Designing a minibinder for the ribosomal protein Heart Stopper

The target is the L18 ribosomal protein Heart Stopper, from Mesangiospermae.

Target sequence: MEPFTLDVFISKRFVSASVTHRVTCRQVAVAGTNSKDIKAVLRSRSDIPACLAIGRILAERGREGDVYTASYTRRERGKFEGKIRAVVQSLFDNGIDIKVYLD

Starting minibinder: NGVELSEGALLRLARSLKRYHMEQVEEVMKEGDEEDRRKMHNHVKEHLLRIKRKISERSLRRLGERVLAQPESPAAKRMLRRVLEEVYAN

Every structure and outcome described here is a computed prediction, and none comes from a binding measurement.

What happens with I51F, in the binder's second helix? This change is expected to reduce affinity sharply. I51 rests against the target's C25, whereas the phenylalanine variant cannot be placed reliably on the target. The ring may be too bulky for this spot.

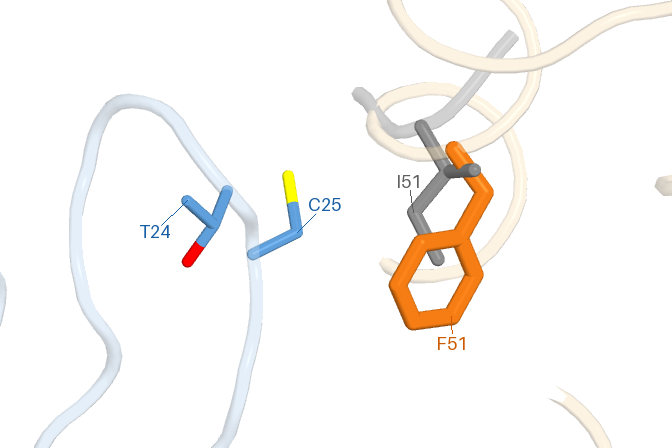
I51F beside target T24 and C25, with the old side chain in gray, the new one in orange and target residues in blue. In every panel, a dashed line is a polar contact in that particular model; only those that persist from model to model count as bonds in the text.

How about I51M at the same position? It too is expected to reduce affinity greatly. Methionine still touches target C25, but the binder's H47 loses its contacts with that residue, and its R19 loses a hydrogen bond to the target backbone. Isoleucine's compact, branched shape may help seat the surrounding interface.

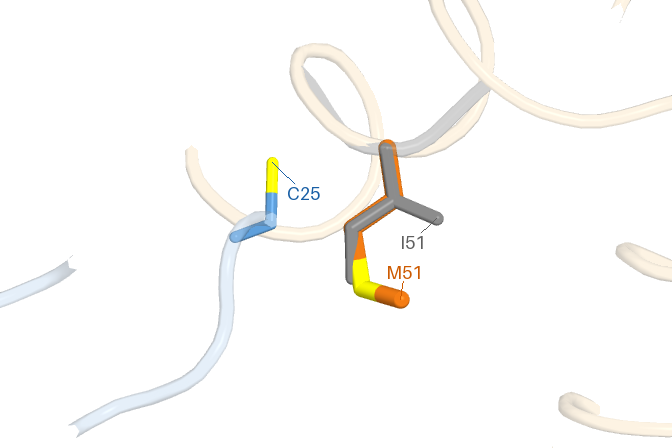
I51M next to target C25.

What do D36I, E46L and R50V do together in the second helix? A large reduction in affinity is expected. The new side chains meet target F9, C25 and T24, respectively, but salt bridges to target R75 and D7 disappear and the binder shifts. The added hydrophobic contact apparently fails to compensate.

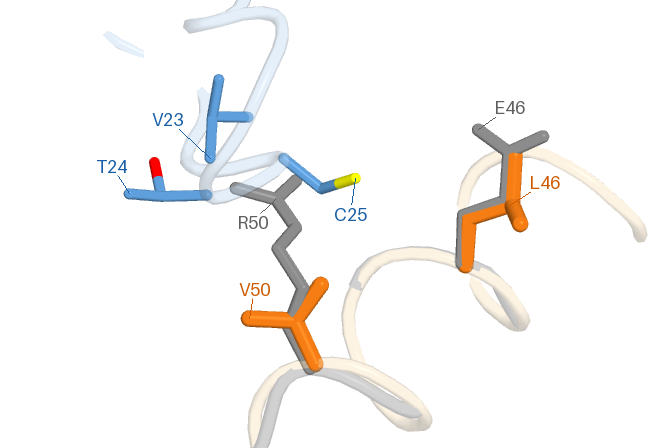
R50V and E46L near target V23, T24 and C25, with the old binder overlaid on the new pose.

And H47I with K54E, also in the second helix? The pair is expected to reduce affinity. E54 forms a salt bridge with target R22, but isoleucine cannot make histidine's hydrogen bonds to target Q27 and the C25 backbone. That loss may outweigh the new charge pair.

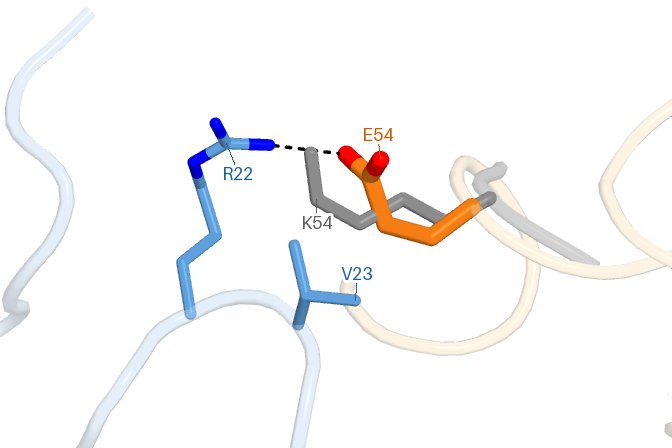
K54E near target R22 and V23, with the old binder overlaid on the new pose.

How does the first helix respond to S16Q, E23Q and Q24L? These changes are expected to reduce affinity. Binder position 23 has little contact either way. Position 16 trades a hydrogen bond to target Q27 for contact with C25, while position 24 trades one to the target's S16 for packing against that serine and F9. The missing hydrogen bonds may contribute, but no single change can be blamed.

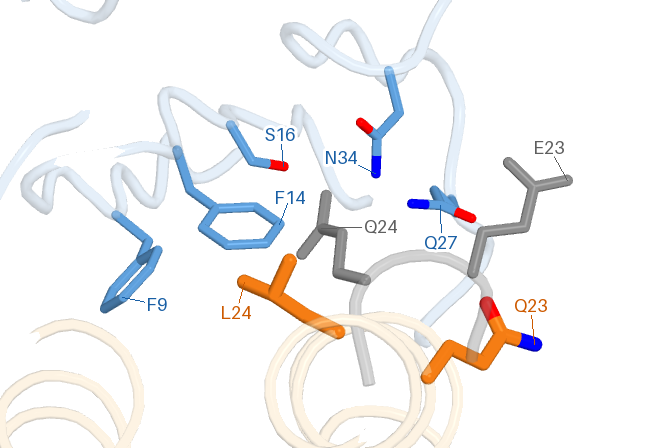
Q24L and E23Q among target F9, F14, S16, Q27 and N34.

What does D36E, early in the second helix, do? It is expected to enhance affinity, and this variant becomes the parent sequence on which further changes are made. Aspartate only grazes the target loop containing K12 and R13. Glutamate lies against K12 and forms a salt bridge with R13, probably because its extra carbon brings the same negative charge within reach.

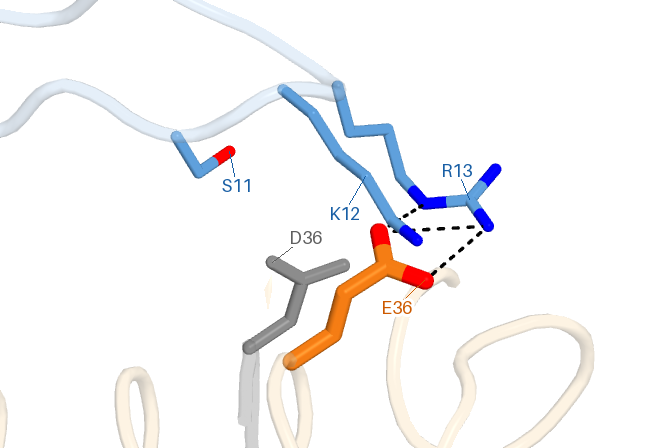
D36E beside target S11, K12 and R13.

What if the first helix takes Q24I and E27P? Together they are expected to enhance affinity, and both join the parent sequence. I24 replaces glutamine's hydrogen bonds with packing against target S16 and V30. P27 gives up salt bridges to target R13 and R45 and sits against N34. Proline often disturbs a helix, and here the binder shifts, so the benefit may come from a different overall fit.

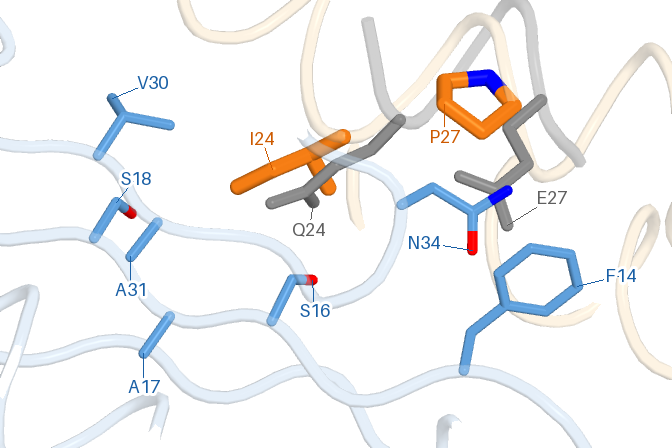
Q24I and E27P near target F14, S16, V30 and N34, with the old binder overlaid on the new pose.

How do E7G, L13G and S16R fare in the first helix? This variant is expected to reduce affinity substantially. Binder position 7 has no stable contact before or after. Glycine removes L13's packing against target C25 and R26, while R16 loses serine's hydrogen bond to the target Q27 backbone and brings a positive charge toward R26. Either could be costly, as could the helix flexibility that glycines add.

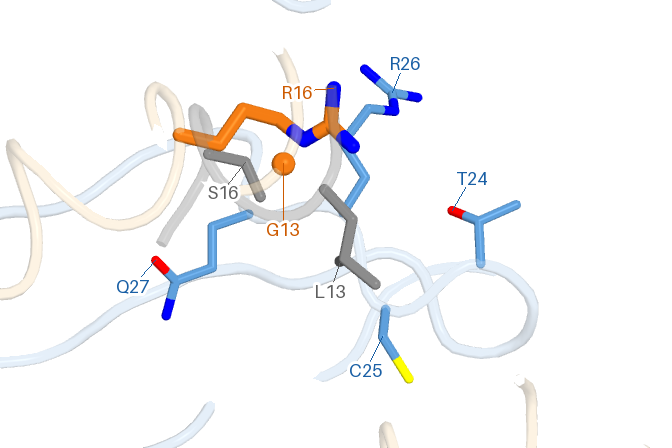
S16R and L13G alongside target T24, C25, R26 and Q27.

What about S16N with D33Q, in the loop between the first two helices? Reduced affinity is expected. N16 keeps serine's contacts with target R26 and Q27, and binder residue 33 remains at the fringe, near target K12. The contacts do not clearly explain the result.

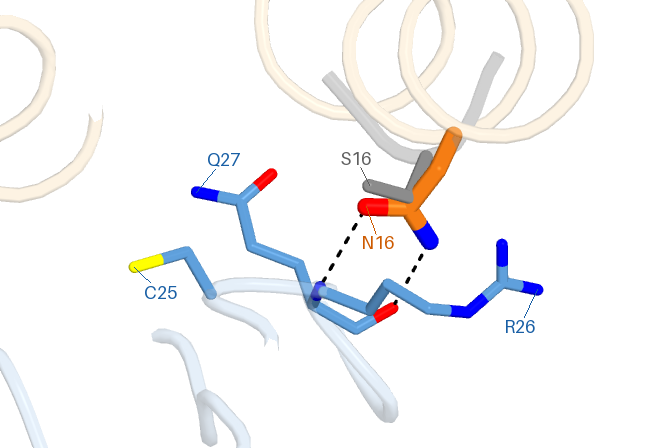
S16N beside target C25, R26 and Q27.

What comes of two aromatic changes in the first helix, S16Y and V28W? Affinity is expected to stay about the same, and the parent sequence is kept. W28 extends valine's contacts with target F9 and F14 to I10 and S11, and hydrogen bonds to the target's S16. Y16 reaches the target's V28 but loses the bond to its Q27 backbone. Gains and losses may cancel.

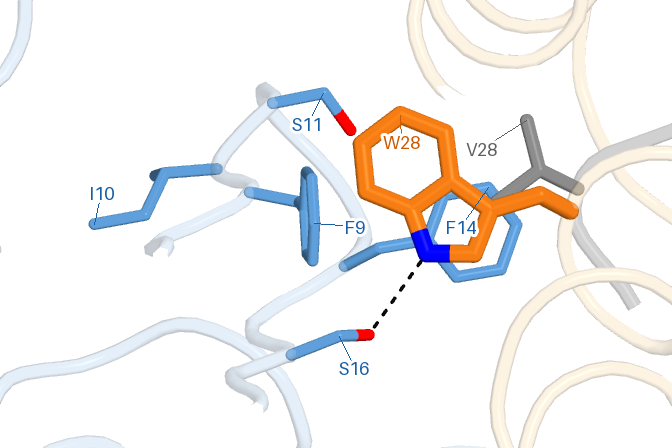
V28W among target F9, I10, S11, F14 and S16.

What if S16D is combined with K39L and R50N in the second helix? The combination is expected to enhance affinity, and all three enter the parent sequence. D16 keeps the hydrogen bond to the target Q27 backbone and adds a salt bridge with R26. L39 retains lysine's packing against target F9, though not its bond to the I10 backbone, and N50 gives up the salt bridge with target D7. The new charge pair is a plausible source of the gain, but no variant isolates it.

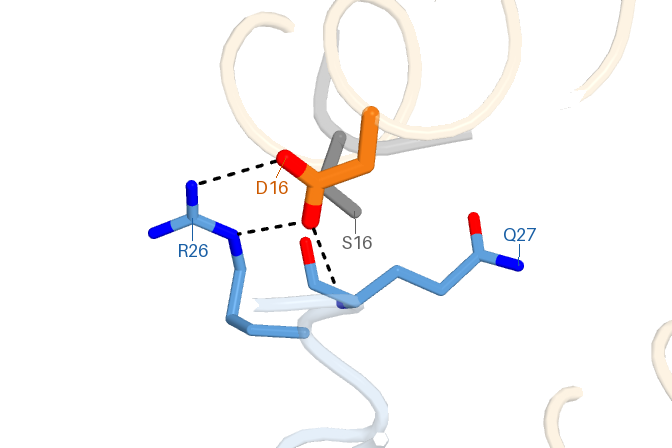
S16D next to target R26 and Q27.

How do P27Y in the first helix and K54M in the second work out? They are expected to reduce affinity severely. In the parent sequence, P27 touches target N34, and K54 touches target C25 and hydrogen bonds to the R22 backbone. Tyrosine needs more room and methionine cannot donate that side-chain bond, but with no dependable model of this complex, the cause is uncertain.

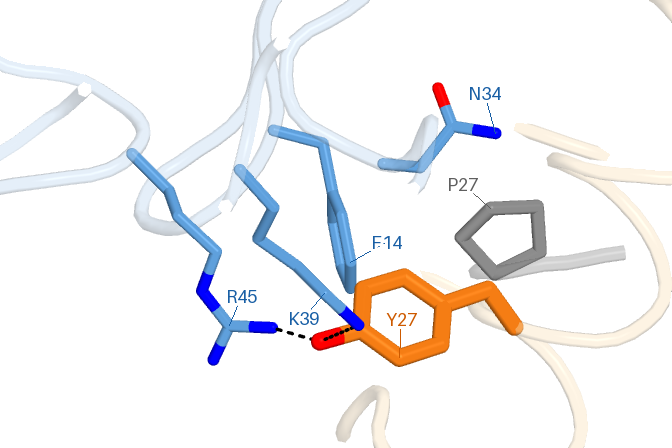
P27Y with target F14, N34, K39 and R45.

What does M40R do on its own in the second helix? A steep reduction in affinity is expected. Arginine still contacts target F9 and adds a hydrogen bond to the target's S16, while binder H47 loses its bond to target Q27. Partly burying a charge where methionine met an aromatic ring probably costs more than the new bond returns.

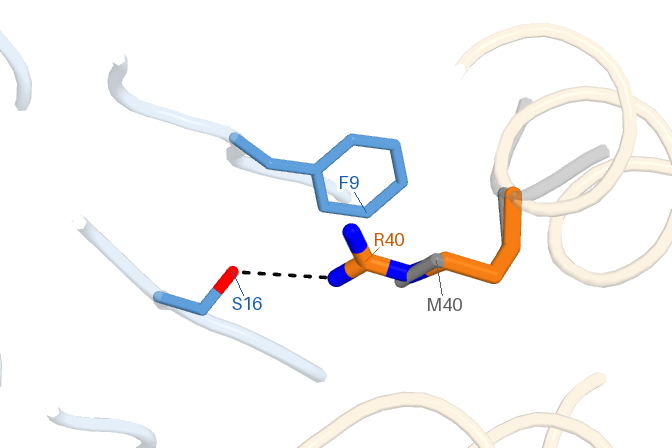
M40R beside target F9 and S16.

What follows from L13Y, D16R and E23Q along the first helix? These are expected to reduce affinity greatly. R16 turns the salt bridge with target R26 into a meeting of positive charges, and Q23 makes only a hydrogen bond where glutamate had a salt bridge with target R61. Y13 swaps packing against target C25 and R26 for a bond to the T24 backbone. Poorer charge matching is a likely contributor.

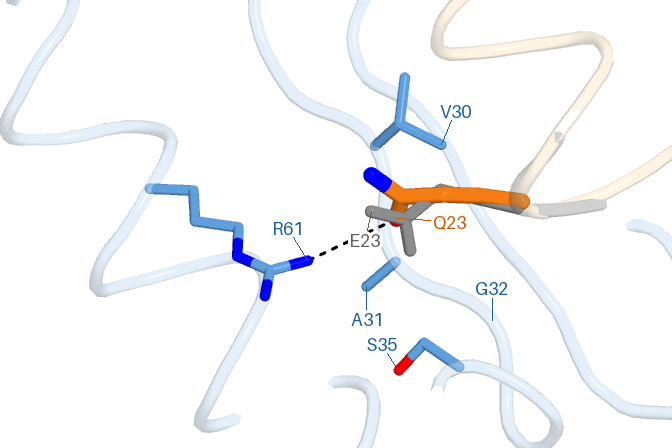
E23Q near target V30, A31, G32, S35 and R61.

And L13G together with M40V and I51K, across both helices? This set is expected to reduce affinity by a wide margin. V40 still meets target F9, but G13 and K51 both give up contact with target C25. Stripping the hydrophobic cover from that cysteine may explain much of the loss.

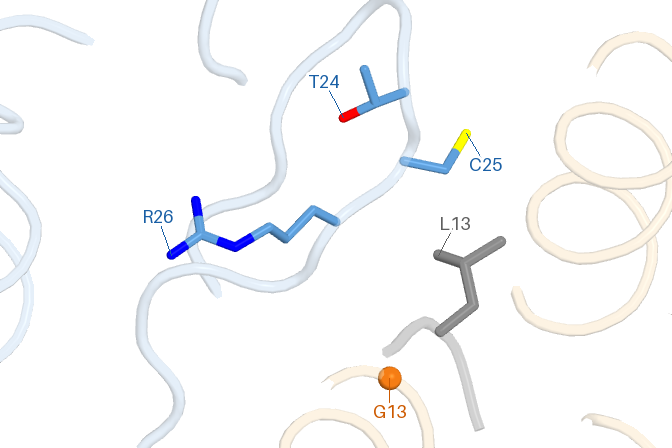
L13G beside target T24, C25 and R26.

What is the effect of R19W in the first helix? The change is expected to reduce affinity. Tryptophan spreads across target V28, A29 and V30, but arginine's hydrogen bond to the target Q27 backbone goes, as does the salt bridge between binder E23 and target R61. These polar contacts seem to be worth more than broader packing.

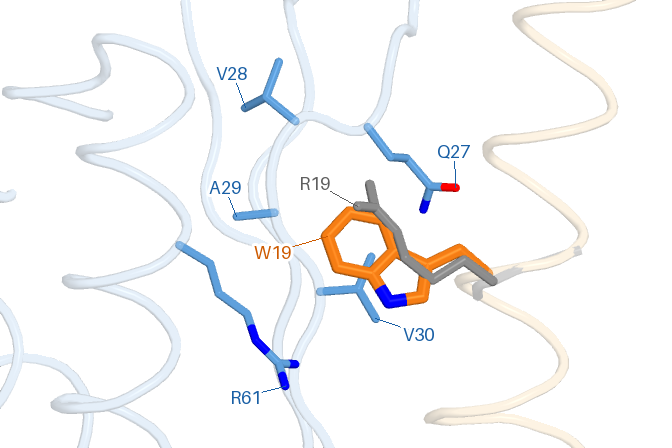
R19W with target Q27, V28, A29, V30 and R61.

How does the first helix take L17N, Y20H and P27Y? The expected result is a major reduction in affinity. In the parent sequence, Y20 rests against target Q27, L17 just brushes it, and P27 meets target N34. The variant has no reliably predicted binding arrangement, so contacts cannot settle the cause. Both variants carrying P27Y share this problem, though neither tests it alone.

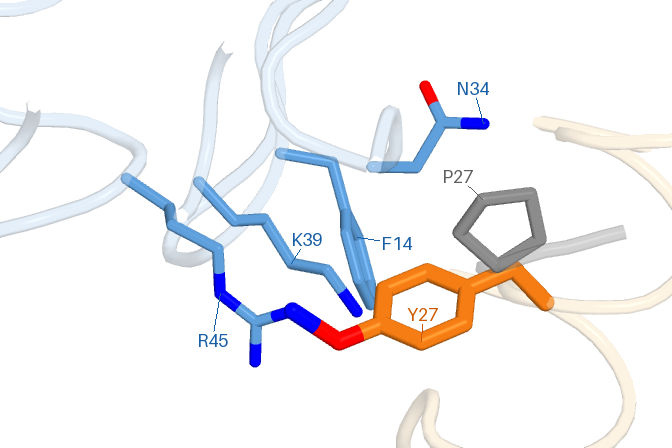
P27Y in this variant, with target F14, N34, K39 and R45.

The best design overall carries S16D, Q24I, E27P, D36E, K39L and R50N. Its interface is modelled with confidence, and its predicted affinity is far better than that of the starting design.

Final sequence: NGVELSEGALLRLARDLKRYHMEIVEPVMKEGDEEERRLMHNHVKEHLLNIKRKISERSLRRLGERVLAQPESPAAKRMLRRVLEEVYAN

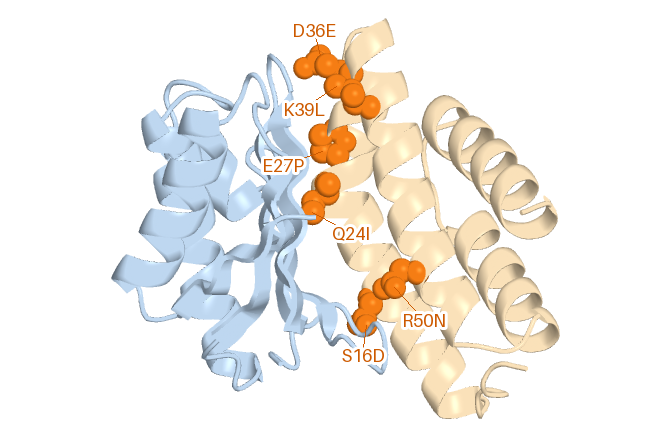
The whole final complex, with the target in pale blue, the binder in pale orange and side chains that differ from the start as orange spheres.

For this target, the predictions favor acidic side chains that reach its arginines. The binder's D16, E23, E31 and E36 pair with target R26, R61, R45 and R13, respectively. The clearest evidence is at position 36, where glutamate alone improves on the shorter aspartate.

They also favor hydrophobic side chains of moderate size: binder L13 and I51 around target C25, L39 and M40 (alongside H43) against target F9, and binder V28 against target F14. The binder's I24 and P27 are favored as a pair. Hydrogen bonds complete the interface, from binder D16, R19 and H47 to target Q27, and from binder K54 to the target's R22 backbone.

Single changes to the binder argue against phenylalanine or methionine at 51, arginine at 40 and tryptophan at 19. Combined changes suggest, less directly, avoiding arginine at 16, glycine at 13 and tyrosine at 27. Overall, the predictions favor matched charge, sufficient reach and preserved packing over added bulk.